Engineer: The target is an ACT domain protein from Boseongicola.
Target sequence: MTDDYSPERALQESVASLAPILQPGTFVYCSMLHNSDSREAMSVARAYFVEDQGVSLIIPRTEAVRLGLIFDLTLRQITLFANVPPDVIGVTRAALRTLEKRDIPANVVSAAHSDHLFVPTRRADEAVEALRQLQQRAEKSLK
Starting binder sequence: GDYQDDLKKVSKEEADKLKEFASKNFPSIYDEKKIKALSFLAFKDNQFIVKILKKGARFIDVLLLRKEGDKYTLIREQKILGEDAFKR

The predicted pose of the binder on its target:
């Protein structure tokens, strides 16, 4: 029988498949007015979003330095690899809730292949460990 | 970043000049009634940074200025993420 679907179990199975990966490199998050300077920054950005007020950028720190951009905080990228069937909802919410309990701020980028979290550099190793513990708890709960 | 280590505090006289310039030329971001925190920094080669955190704002407004003689001109306007503002 292949029709015993439970939304709660499907979510737990997806969380149990979670493989958080700390990506190399450091990044900065800033906004610029949208002009020729921002177009150069966009060409090397990890991610950007064009808004009415300007362009928001997540850009490698080394590129930000080269371009003379001002920044205070640096971030690390955590990719949330998981097996998420189309009708499963809540994996990234569970990840964000886990980080929130530890007061670790995160910026989310939802992309075609994975969701990604950008967290302060000083909290990145702690964040990855917390997400691994979330995965381990979900795996244990399925047995 | 490495170049961030070249930032220095400005004199009180320079800070007052920067306040006057920002309030006059950038009233949409420099409104003393709405400012929570304000910082002025010197950056080598006659450049100055004005950081403005408004009450309730997520981002810090940044003006990068060049001084030539007694005049400031805008090089770049940015919004940047600070640790406290990042947490919302």
């Amino acid at each position: 029988m292949t029709d015993d679907y439970s939304p709660e179990r499907a979510l737990q199975e997806s969380v149990a498949s979670l493989a958080p990966i700390l990506q190399p490199g450091t990044f900065v998050y800033c906004s610029m007015l949208h002009n020729s300077d921002s177009r150069e920054a966009m060409s090397v950005a990890r991610a950007y979003f064009v808004e009415d007020q300007g362009v928001s950028l997540i850009i490698p720190r080394t590129e930000a330095v080269r371009l003379g951009l001002i920044f205070d905080l640096t971030l690390r990228q955590i990719t949330l690899f998981a097996n998420v069937p189309p009708d499963v909802i809540g994996v990234t919410r569970a990840a964000l809730r886990t980080l929130e309990k530890r007061d670790i701020p995160a910026n989310v980028v939802s992309a075609a292949h994975s969701d990604h979290l950008f967290v302060p550099t000083r909290r990145a190793d702690e964040a990855v460990e917390a997400l691994r513990q979330l995965q381990q708890r979900a795996e244990k709960s399925l047995k | 970043g490495d170049y961030q280590d070249d930032l220095k505090k400005v004199s009180k006289e320079e800070a007052d000049k920067l306040k006057e310039f920002a309030s006059k030329n950038f009233p949409s971001i420099y409104d003393e009634k709405k400012i929570k925190a304000l910082s002025f920094l010197a950056f080598k080669d006659n450049q100055f940074i004005v950081k403005i955190l408004k009450k309730g704002a997520r981002f810090i407004d940044v003006l990068l200025l060049r001084k030539e003689g007694d005049k400031y001109t805008l090089i770049r306007e940015q919004k940047i993420l600070g640790e406290d503002a990042f947490k919302r």
The structures and outcomes we discuss are all computed by a structure prediction model, and no experiment has checked them.

Engineer: The first variant is Glu83Ile. What does the old residue do, and what happens when it changes?

Analyst: Glu83 sits in a binder loop near the C-terminus, where its negative charge forms a salt bridge with target Arg122. Swapping it for isoleucine leaves computed binding about level, so the starting design stays the running best. Ile83 loses the salt bridge and only grazes target Leu73, while binder Tyr3 stops packing on target Ile70. An uncharged side chain cannot pair with arginine, but the prediction seems to put little weight on that loss here.

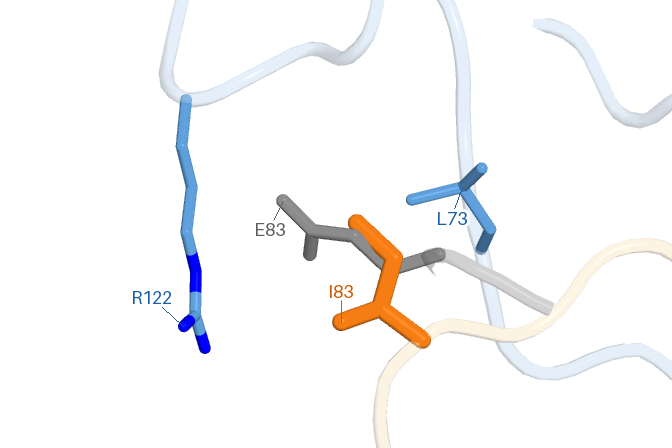
Close-up of Glu83Ile with target residues Leu73 and Arg122; the old side chain is gray, the new one orange and the target's residues blue. In every panel, a dashed line is a polar contact in that particular model; the description keeps to bonds found in a majority of the models.

Engineer: Next is Glu77Ile, on strand 4 of the binder. What is Glu77 touching?

Analyst: It packs against target Leu33, an odd partner for a charged residue. Even so, the mutation is expected neither to help nor to hurt, and the running best is unchanged. Ile77 packs on the same leucine. Isoleucine looks the better match for a greasy neighbor, but since Glu77 already makes that contact, there may be little left to gain.

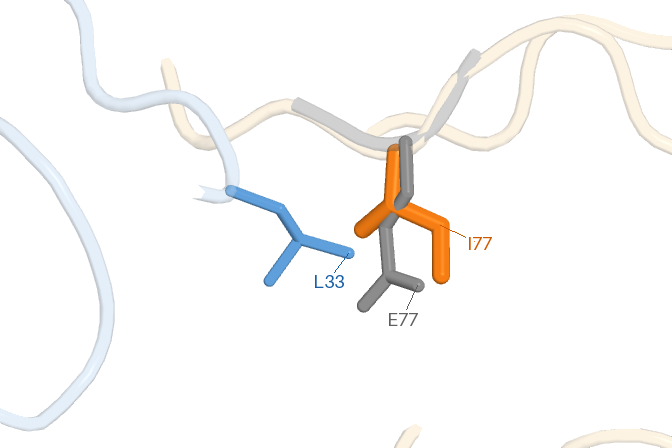
Close-up of Glu77Ile with target residue Leu33.

Engineer: Then Gln4Asn, which shortens a polar side chain in the N-terminal loop. What does Gln4 contribute?

Analyst: Its side chain hydrogen-bonds to the backbone of target Phe71. With asparagine there instead, computed binding goes up, and this variant becomes the running best. The contacts don't explain why: Asn4 has no steady contact with the target in this model. The gains are elsewhere, with binder Phe43 now packing on target Ile70 and binder Arg76 on target Met32. Whether the shorter side chain causes those shifts is unclear.

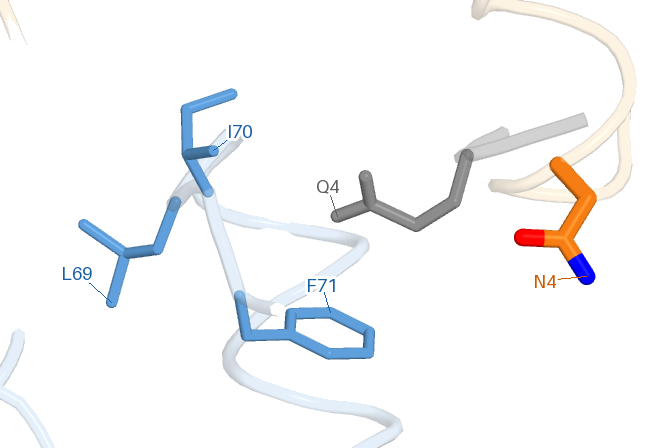
Close-up of Gln4Asn with target residues Leu69, Ile70 and Phe71.

Engineer: From that design, a triple variant: Lys44Tyr, Arg58Lys and Lys79Arg. Do any of the three old residues matter at the interface?

Analyst: Only Lys79 has a firm contact. It lies on strand 4, and its backbone pairs with the backbone of target Ser31. Lys44, in a loop, has no steady contact, and Arg58, also in a loop, just brushes target Asn107. Together the mutations are expected to reduce affinity, so the running best stays. Arg79 keeps the backbone pairing, Tyr44 makes only slight contact with target Gly68, and Lys58 touches nothing steadily. Binder Phe86 also loses its packing on target Leu75. Nothing here separates the three changes, so none can be blamed.

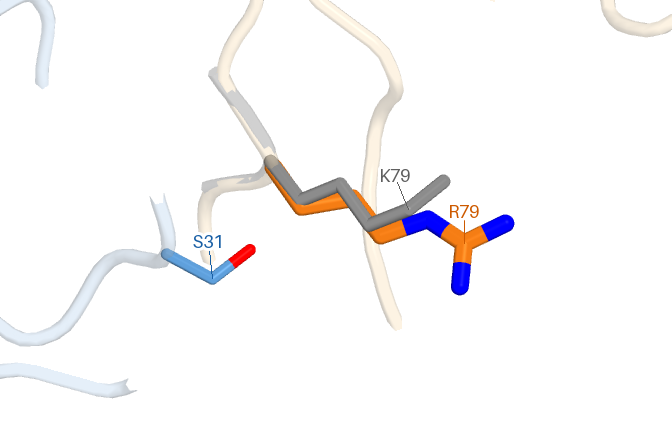
Close-up of Lys79Arg with target residue Ser31.

Engineer: Now a single change on strand 3, Val62Pro. What is the valine's role?

Analyst: Val62 packs on target Ile70, one greasy side chain against another. Proline in its place is expected to hurt badly, and the running best is kept. Pro62 still packs on Ile70, and binder Leu64 joins it, but Phe43 loses its hold on Ile70 and Arg76 its contact with Met32. The likely problem is the strand itself: proline has no backbone N-H to offer and fits poorly in a strand.

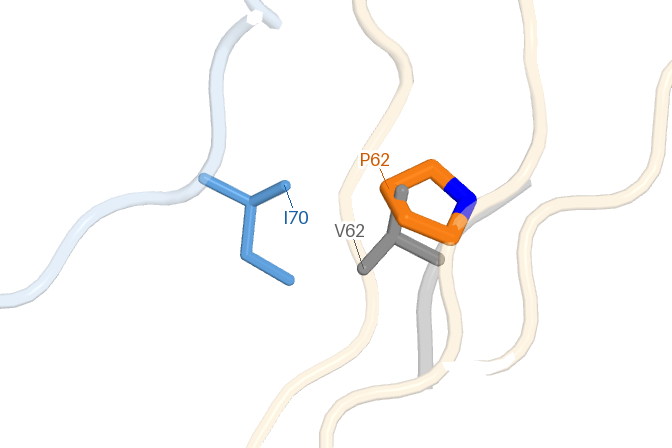
Close-up of Val62Pro with target residue Ile70.

Engineer: Another triple: Ile49Glu on strand 2, with Glu77Tyr and Ile80Val on strand 4. What do the old residues hold?

Analyst: Ile49 packs on target Ile70, Glu77 on target Leu33, and Ile80 on target Ile70, Phe71 and Asp72. Computed binding goes down sharply for the set, which is not carried forward. The model can't place this binder with confidence, so there are no new contacts to interpret. A charged glutamate facing Ile70 is a plausible contributor, but the three changes are not separated.

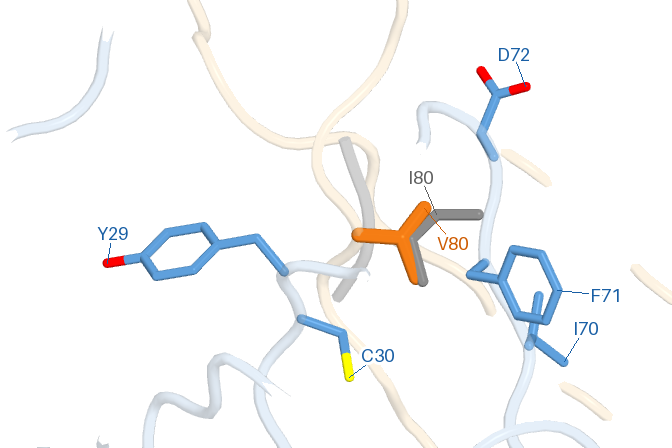
Close-up of Ile80Val with target residues Tyr29, Cys30, Ile70, Phe71 and Asp72.

Engineer: What about Tyr3Arg, Gln78Asp and Glu83His together?

Analyst: All three old residues are in contact with the target. Tyr3, in the N-terminal loop, packs on Val65 and Phe71 and hydrogen-bonds through its side chain to the backbone of Phe71. Gln78, on strand 4, packs on Leu69 and Ile70 and bonds to the backbone of Ile70. Glu83 has its salt bridge with Arg122. Replacing them together is expected to reduce affinity by a wide margin, and the running best holds. Again the predicted pose is too uncertain to read. Arg3 gives up an aromatic ring beside greasy residues, which may matter, though the trio can't be untangled.

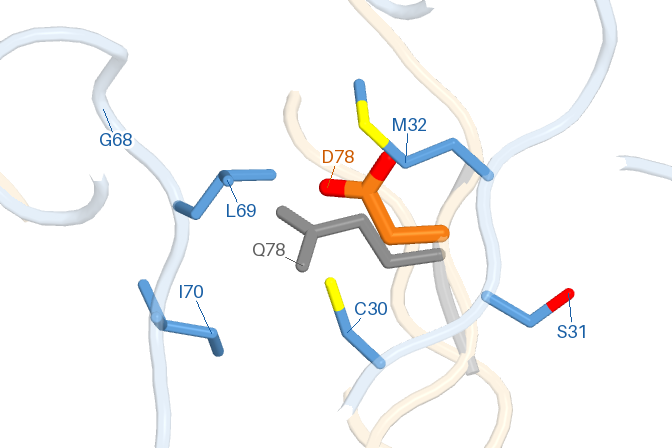
Close-up of Gln78Asp with target residues Cys30, Ser31, Met32, Gly68, Leu69 and Ile70.

Engineer: The next set is Lys51Arg, Gln78Lys and Phe86Tyr. What is at stake?

Analyst: Lys51, on strand 2, forms a salt bridge with target Asp72. Gln78 has the Leu69 and Ile70 contacts just described. Phe86, in the C-terminal loop, packs on target Leu73, Leu75, Pro105, Ala106, Asn107 and Pro120. The combination is expected to hurt a great deal, so it is dropped. No reliable placement comes out of the model. Arg51 would keep the positive charge, which makes it a less obvious suspect than Lys78, but that is only a guess.

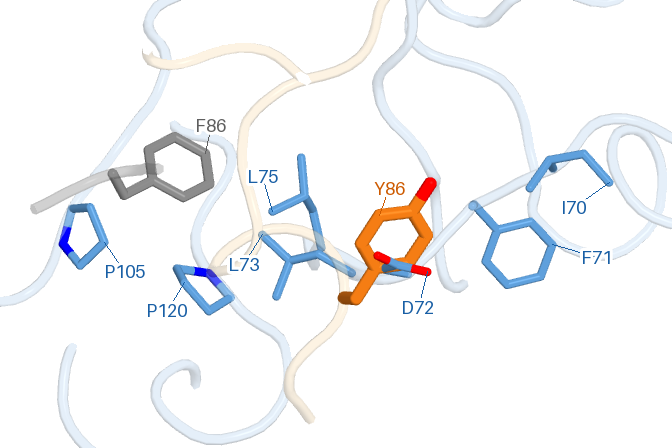
Close-up of Phe86Tyr, the variant laid onto the earlier design's pose, with target residues Ile70, Phe71, Asp72, Leu73, Leu75, Pro105 and Pro120.

Engineer: Gln78Lys also appears in the following variant, with Asp2Ile and Leu81Tyr. What do Asp2 and Leu81 do?

Analyst: Asp2, near the N-terminus, has no steady contact with the target. Leu81, in the loop after strand 4, packs on target Tyr29. For this trio too, computed binding goes down by a large amount, and the running best remains. The binder's position can't be trusted, so the contacts give no explanation. Gln78Lys is a shared feature of two failures now, but each time it has company.

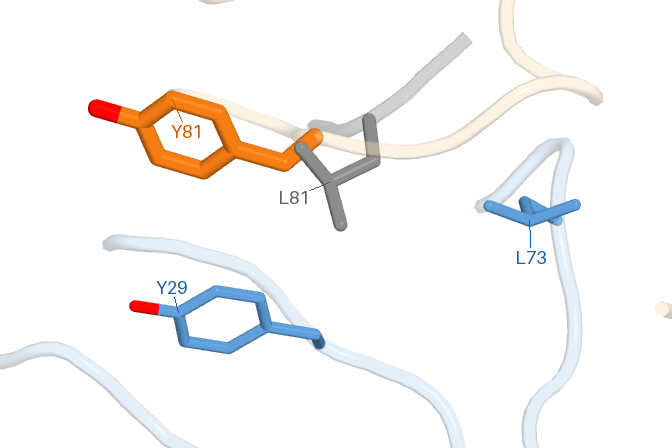
Close-up of Leu81Tyr, the variant laid onto the earlier design's pose, with target residues Tyr29 and Leu73.

Engineer: And Lys51Asn, Glu77Leu and Gln78Lys?

Analyst: The old residues are the Lys51 that pairs with target Asp72, the Glu77 that packs on Leu33, and the Gln78 that rests on Leu69 and Ile70. This set is likewise expected to reduce affinity strongly, and the running best is untouched. Once more, the model settles on no dependable pose. Asn51 removes the charge that pairs with Asp72, so it and Lys78 are both candidates, with neither isolated.

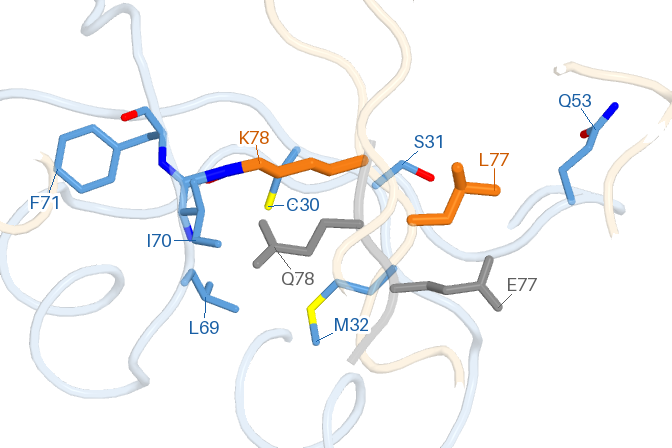
Close-up of Gln78Lys and Glu77Leu with target residues Cys30, Ser31, Met32, Gln53, Leu69, Ile70 and Phe71.

Engineer: Phe86Tyr now comes by itself. How does it fare without partners?

Analyst: The phenylalanine has that broad set of packing contacts, from Leu73 and Leu75 across to Pro105, Ala106, Asn107 and Pro120. Adding just a hydroxyl makes no real difference to computed binding, and the running best stays. Tyr86 keeps only the packing on Pro105, yet the prediction holds level, which the contacts don't explain. It does suggest that this mutation alone is not what sank the earlier trio.

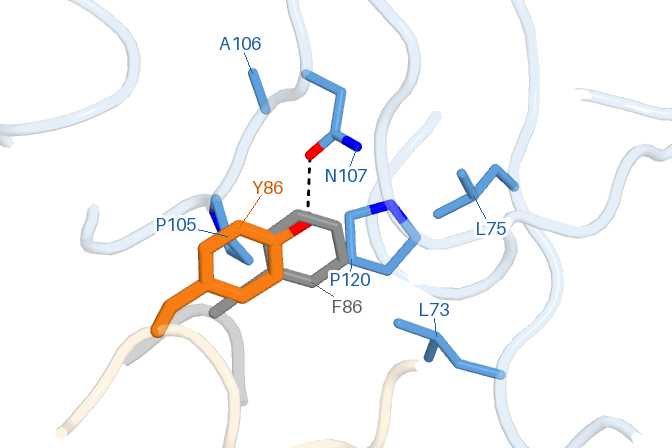
Close-up of Phe86Tyr with target residues Leu73, Leu75, Pro105, Ala106, Asn107 and Pro120.

Engineer: Ile49Phe keeps strand 2 greasy but makes the side chain bigger. Is there room?

Analyst: Ile49 packs on target Ile70, a spot it shares with several binder residues. The larger ring is expected to hurt, and the variant is set aside. Phe49 still packs on Ile70, but Phe43 and Gln78 both lose their packing there. Perhaps the bulkier side chain crowds its neighbors off the same isoleucine.

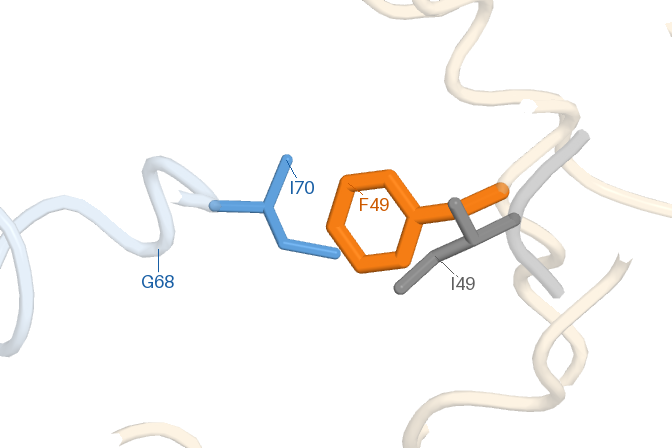
Close-up of Ile49Phe with target residues Gly68 and Ile70.

Engineer: Ala37Pro is on strand 1. Does Ala37 meet the target at all?

Analyst: It has no steady contact there. Computed binding nevertheless goes down with proline, so the running best stands. Pro37 doesn't touch the target either, so the contacts don't account for the drop. An indirect effect is likelier, since proline tends to disturb strands.

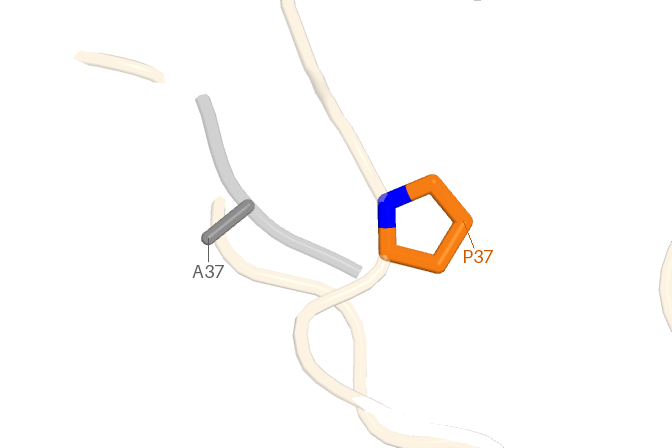
Close-up of Ala37Pro, the old binder laid onto the new pose, with no target residue close enough to be drawn.

Engineer: Lys79Ser returns to strand 4. Does the side chain matter, or only the backbone?

Analyst: The one contact listed for Lys79 is its backbone pairing with target Ser31. Serine at this position is expected to reduce affinity, and it is not adopted. Ser79 keeps the same pairing, so the visible contacts don't explain the loss. The side chain seems to matter in some way they don't show.

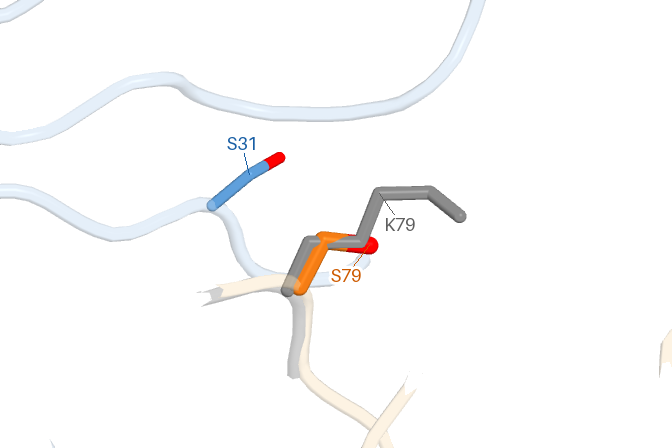
Close-up of Lys79Ser with target residue Ser31.

Engineer: Phe59Ala trims a loop aromatic down to a methyl group. What is lost?

Analyst: Phe59 packs on target Tyr29. Without the ring, computed binding falls steeply, and the running best is retained. Ala59 has no steady contact with the target. Tyr3 also loses its hydrogen bond to the backbone of Phe71, and Arg76 its packing on Met32. Alanine is probably too small to replace the aromatic contact with Tyr29.

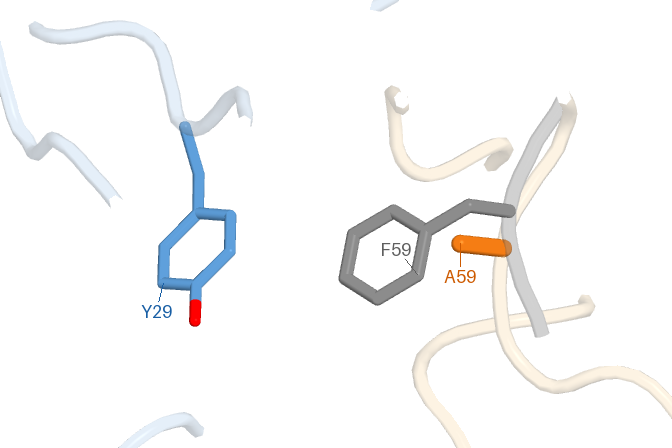
Close-up of Phe59Ala with target residue Tyr29.

Engineer: Arg76Glu reverses a charge on strand 4. What is the arginine facing?

Analyst: Arg76 forms a salt bridge with target Asp37, hydrogen-bonds through its side chain to the backbone of Leu67 and Gly68, and packs on Met32 and Leu69. Putting glutamate there is expected to hurt, so the running best keeps its arginine. Glu76 makes a hydrogen bond to target Ser36 instead. Ile80 gains packing on Cys30, and Leu81 gains backbone pairing with Tyr29 and Leu73, while Phe86 loses Leu75. Those gains don't rescue the variant, probably because a negative side chain now sits near negative Asp37.

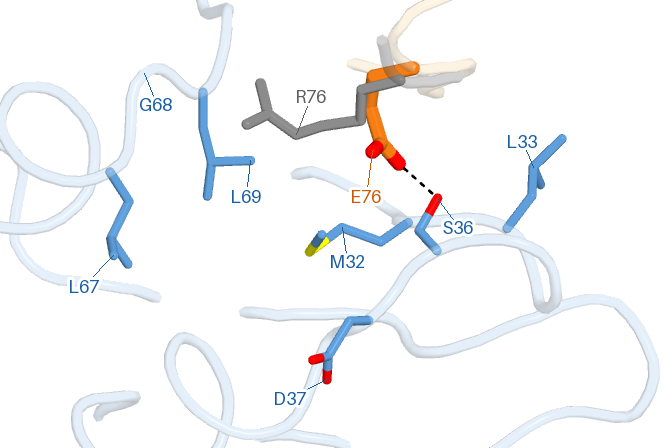
Close-up of Arg76Glu with target residues Met32, Leu33, Ser36, Asp37, Leu67, Gly68 and Leu69.

Engineer: Then Glu77Ile, Leu81Val and Phe86Tyr are combined. What are they replacing?

Analyst: Glu77 packs on target Leu33, Leu81 on Tyr29, and Phe86 on the surface from Leu73 to Pro120. Together the mutations are expected to enhance affinity, and this variant becomes the running best. Ile77 stays on Leu33, and Val81 makes only light contact with Tyr29, Asp72 and Leu73. Tyr86 packs on Tyr29, Leu73, Leu75, Pro105, Ala106, Asn107, Phe118 and Pro120, and also hydrogen-bonds to the side chain of Asn107 and the backbone of Asn107 and Phe118. At the N-terminus, Gly1 and Asp2 gain backbone hydrogen bonds to Arg61 and Leu73, and Asp2 packs on Leu73, while Tyr3 lets go of Phe71. Glu77Ile and Phe86Tyr were each neutral alone, the former in the starting design, and Leu81Val was never isolated, so the credit belongs to the set.

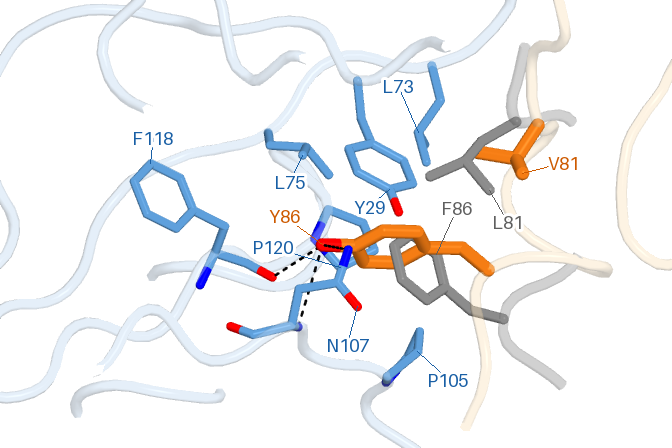
Close-up of Phe86Tyr and Leu81Val with target residues Tyr29, Leu73, Leu75, Pro105, Asn107, Phe118 and Pro120.

Engineer: Which design comes out on top?

Analyst: That last variant is the overall best, and its computed binding is far above the starting design's. It carries Gln4Asn, Glu77Ile, Leu81Val and Phe86Tyr, and its predicted interface is confident. Asn4 now hydrogen-bonds to the backbone of target Leu69 and Phe71.
Final binder sequence: GDYNDDLKKVSKEEADKLKEFASKNFPSIYDEKKIKALSFLAFKDNQFIVKILKKGARFIDVLLLRKEGDKYTLIRIQKIVGEDAYKR

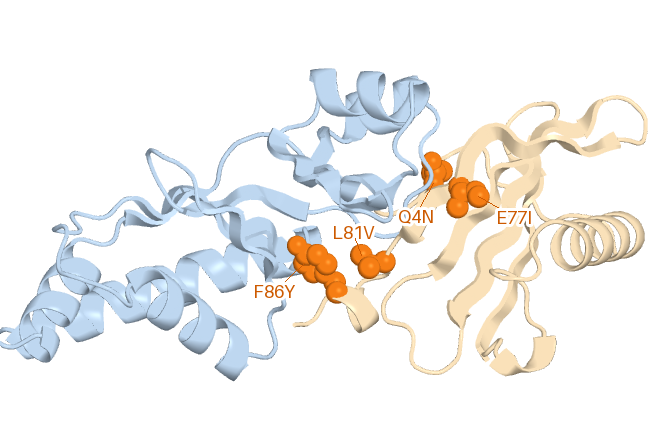
The whole final complex, target pale blue and binder pale orange, with the side chains that differ from the start as orange spheres.

Engineer: So what does this target want from a binder?

Analyst: The predictions favor a greasy patch around target Ile70, made by Phe43, Ile49, Val62 and Ile80. Isoleucine beats phenylalanine at 49, and proline is a poor choice at 62. Position 59 wants an aromatic against Tyr29, not alanine.

Position 76 wants a positive side chain facing Asp37, not an acid. Lys51 offers a similar pairing with Asp72, though it was changed only in groups. The salt bridge from Glu83 to Arg122 looks less critical, since isoleucine was neutral there in the starting design.

At 86, either aromatic works alone, and tyrosine adds polar contacts in the best design. At 77, isoleucine suits Leu33 at no predicted cost. Asparagine is favored over glutamine at 4, for reasons that remain unclear.

Keep Lys79, since serine hurts there, and avoid proline at 37 even though it is away from the target. Treat Gln78 with care: every variant that changed it fared far worse, but always alongside other mutations, so its own role is unproven.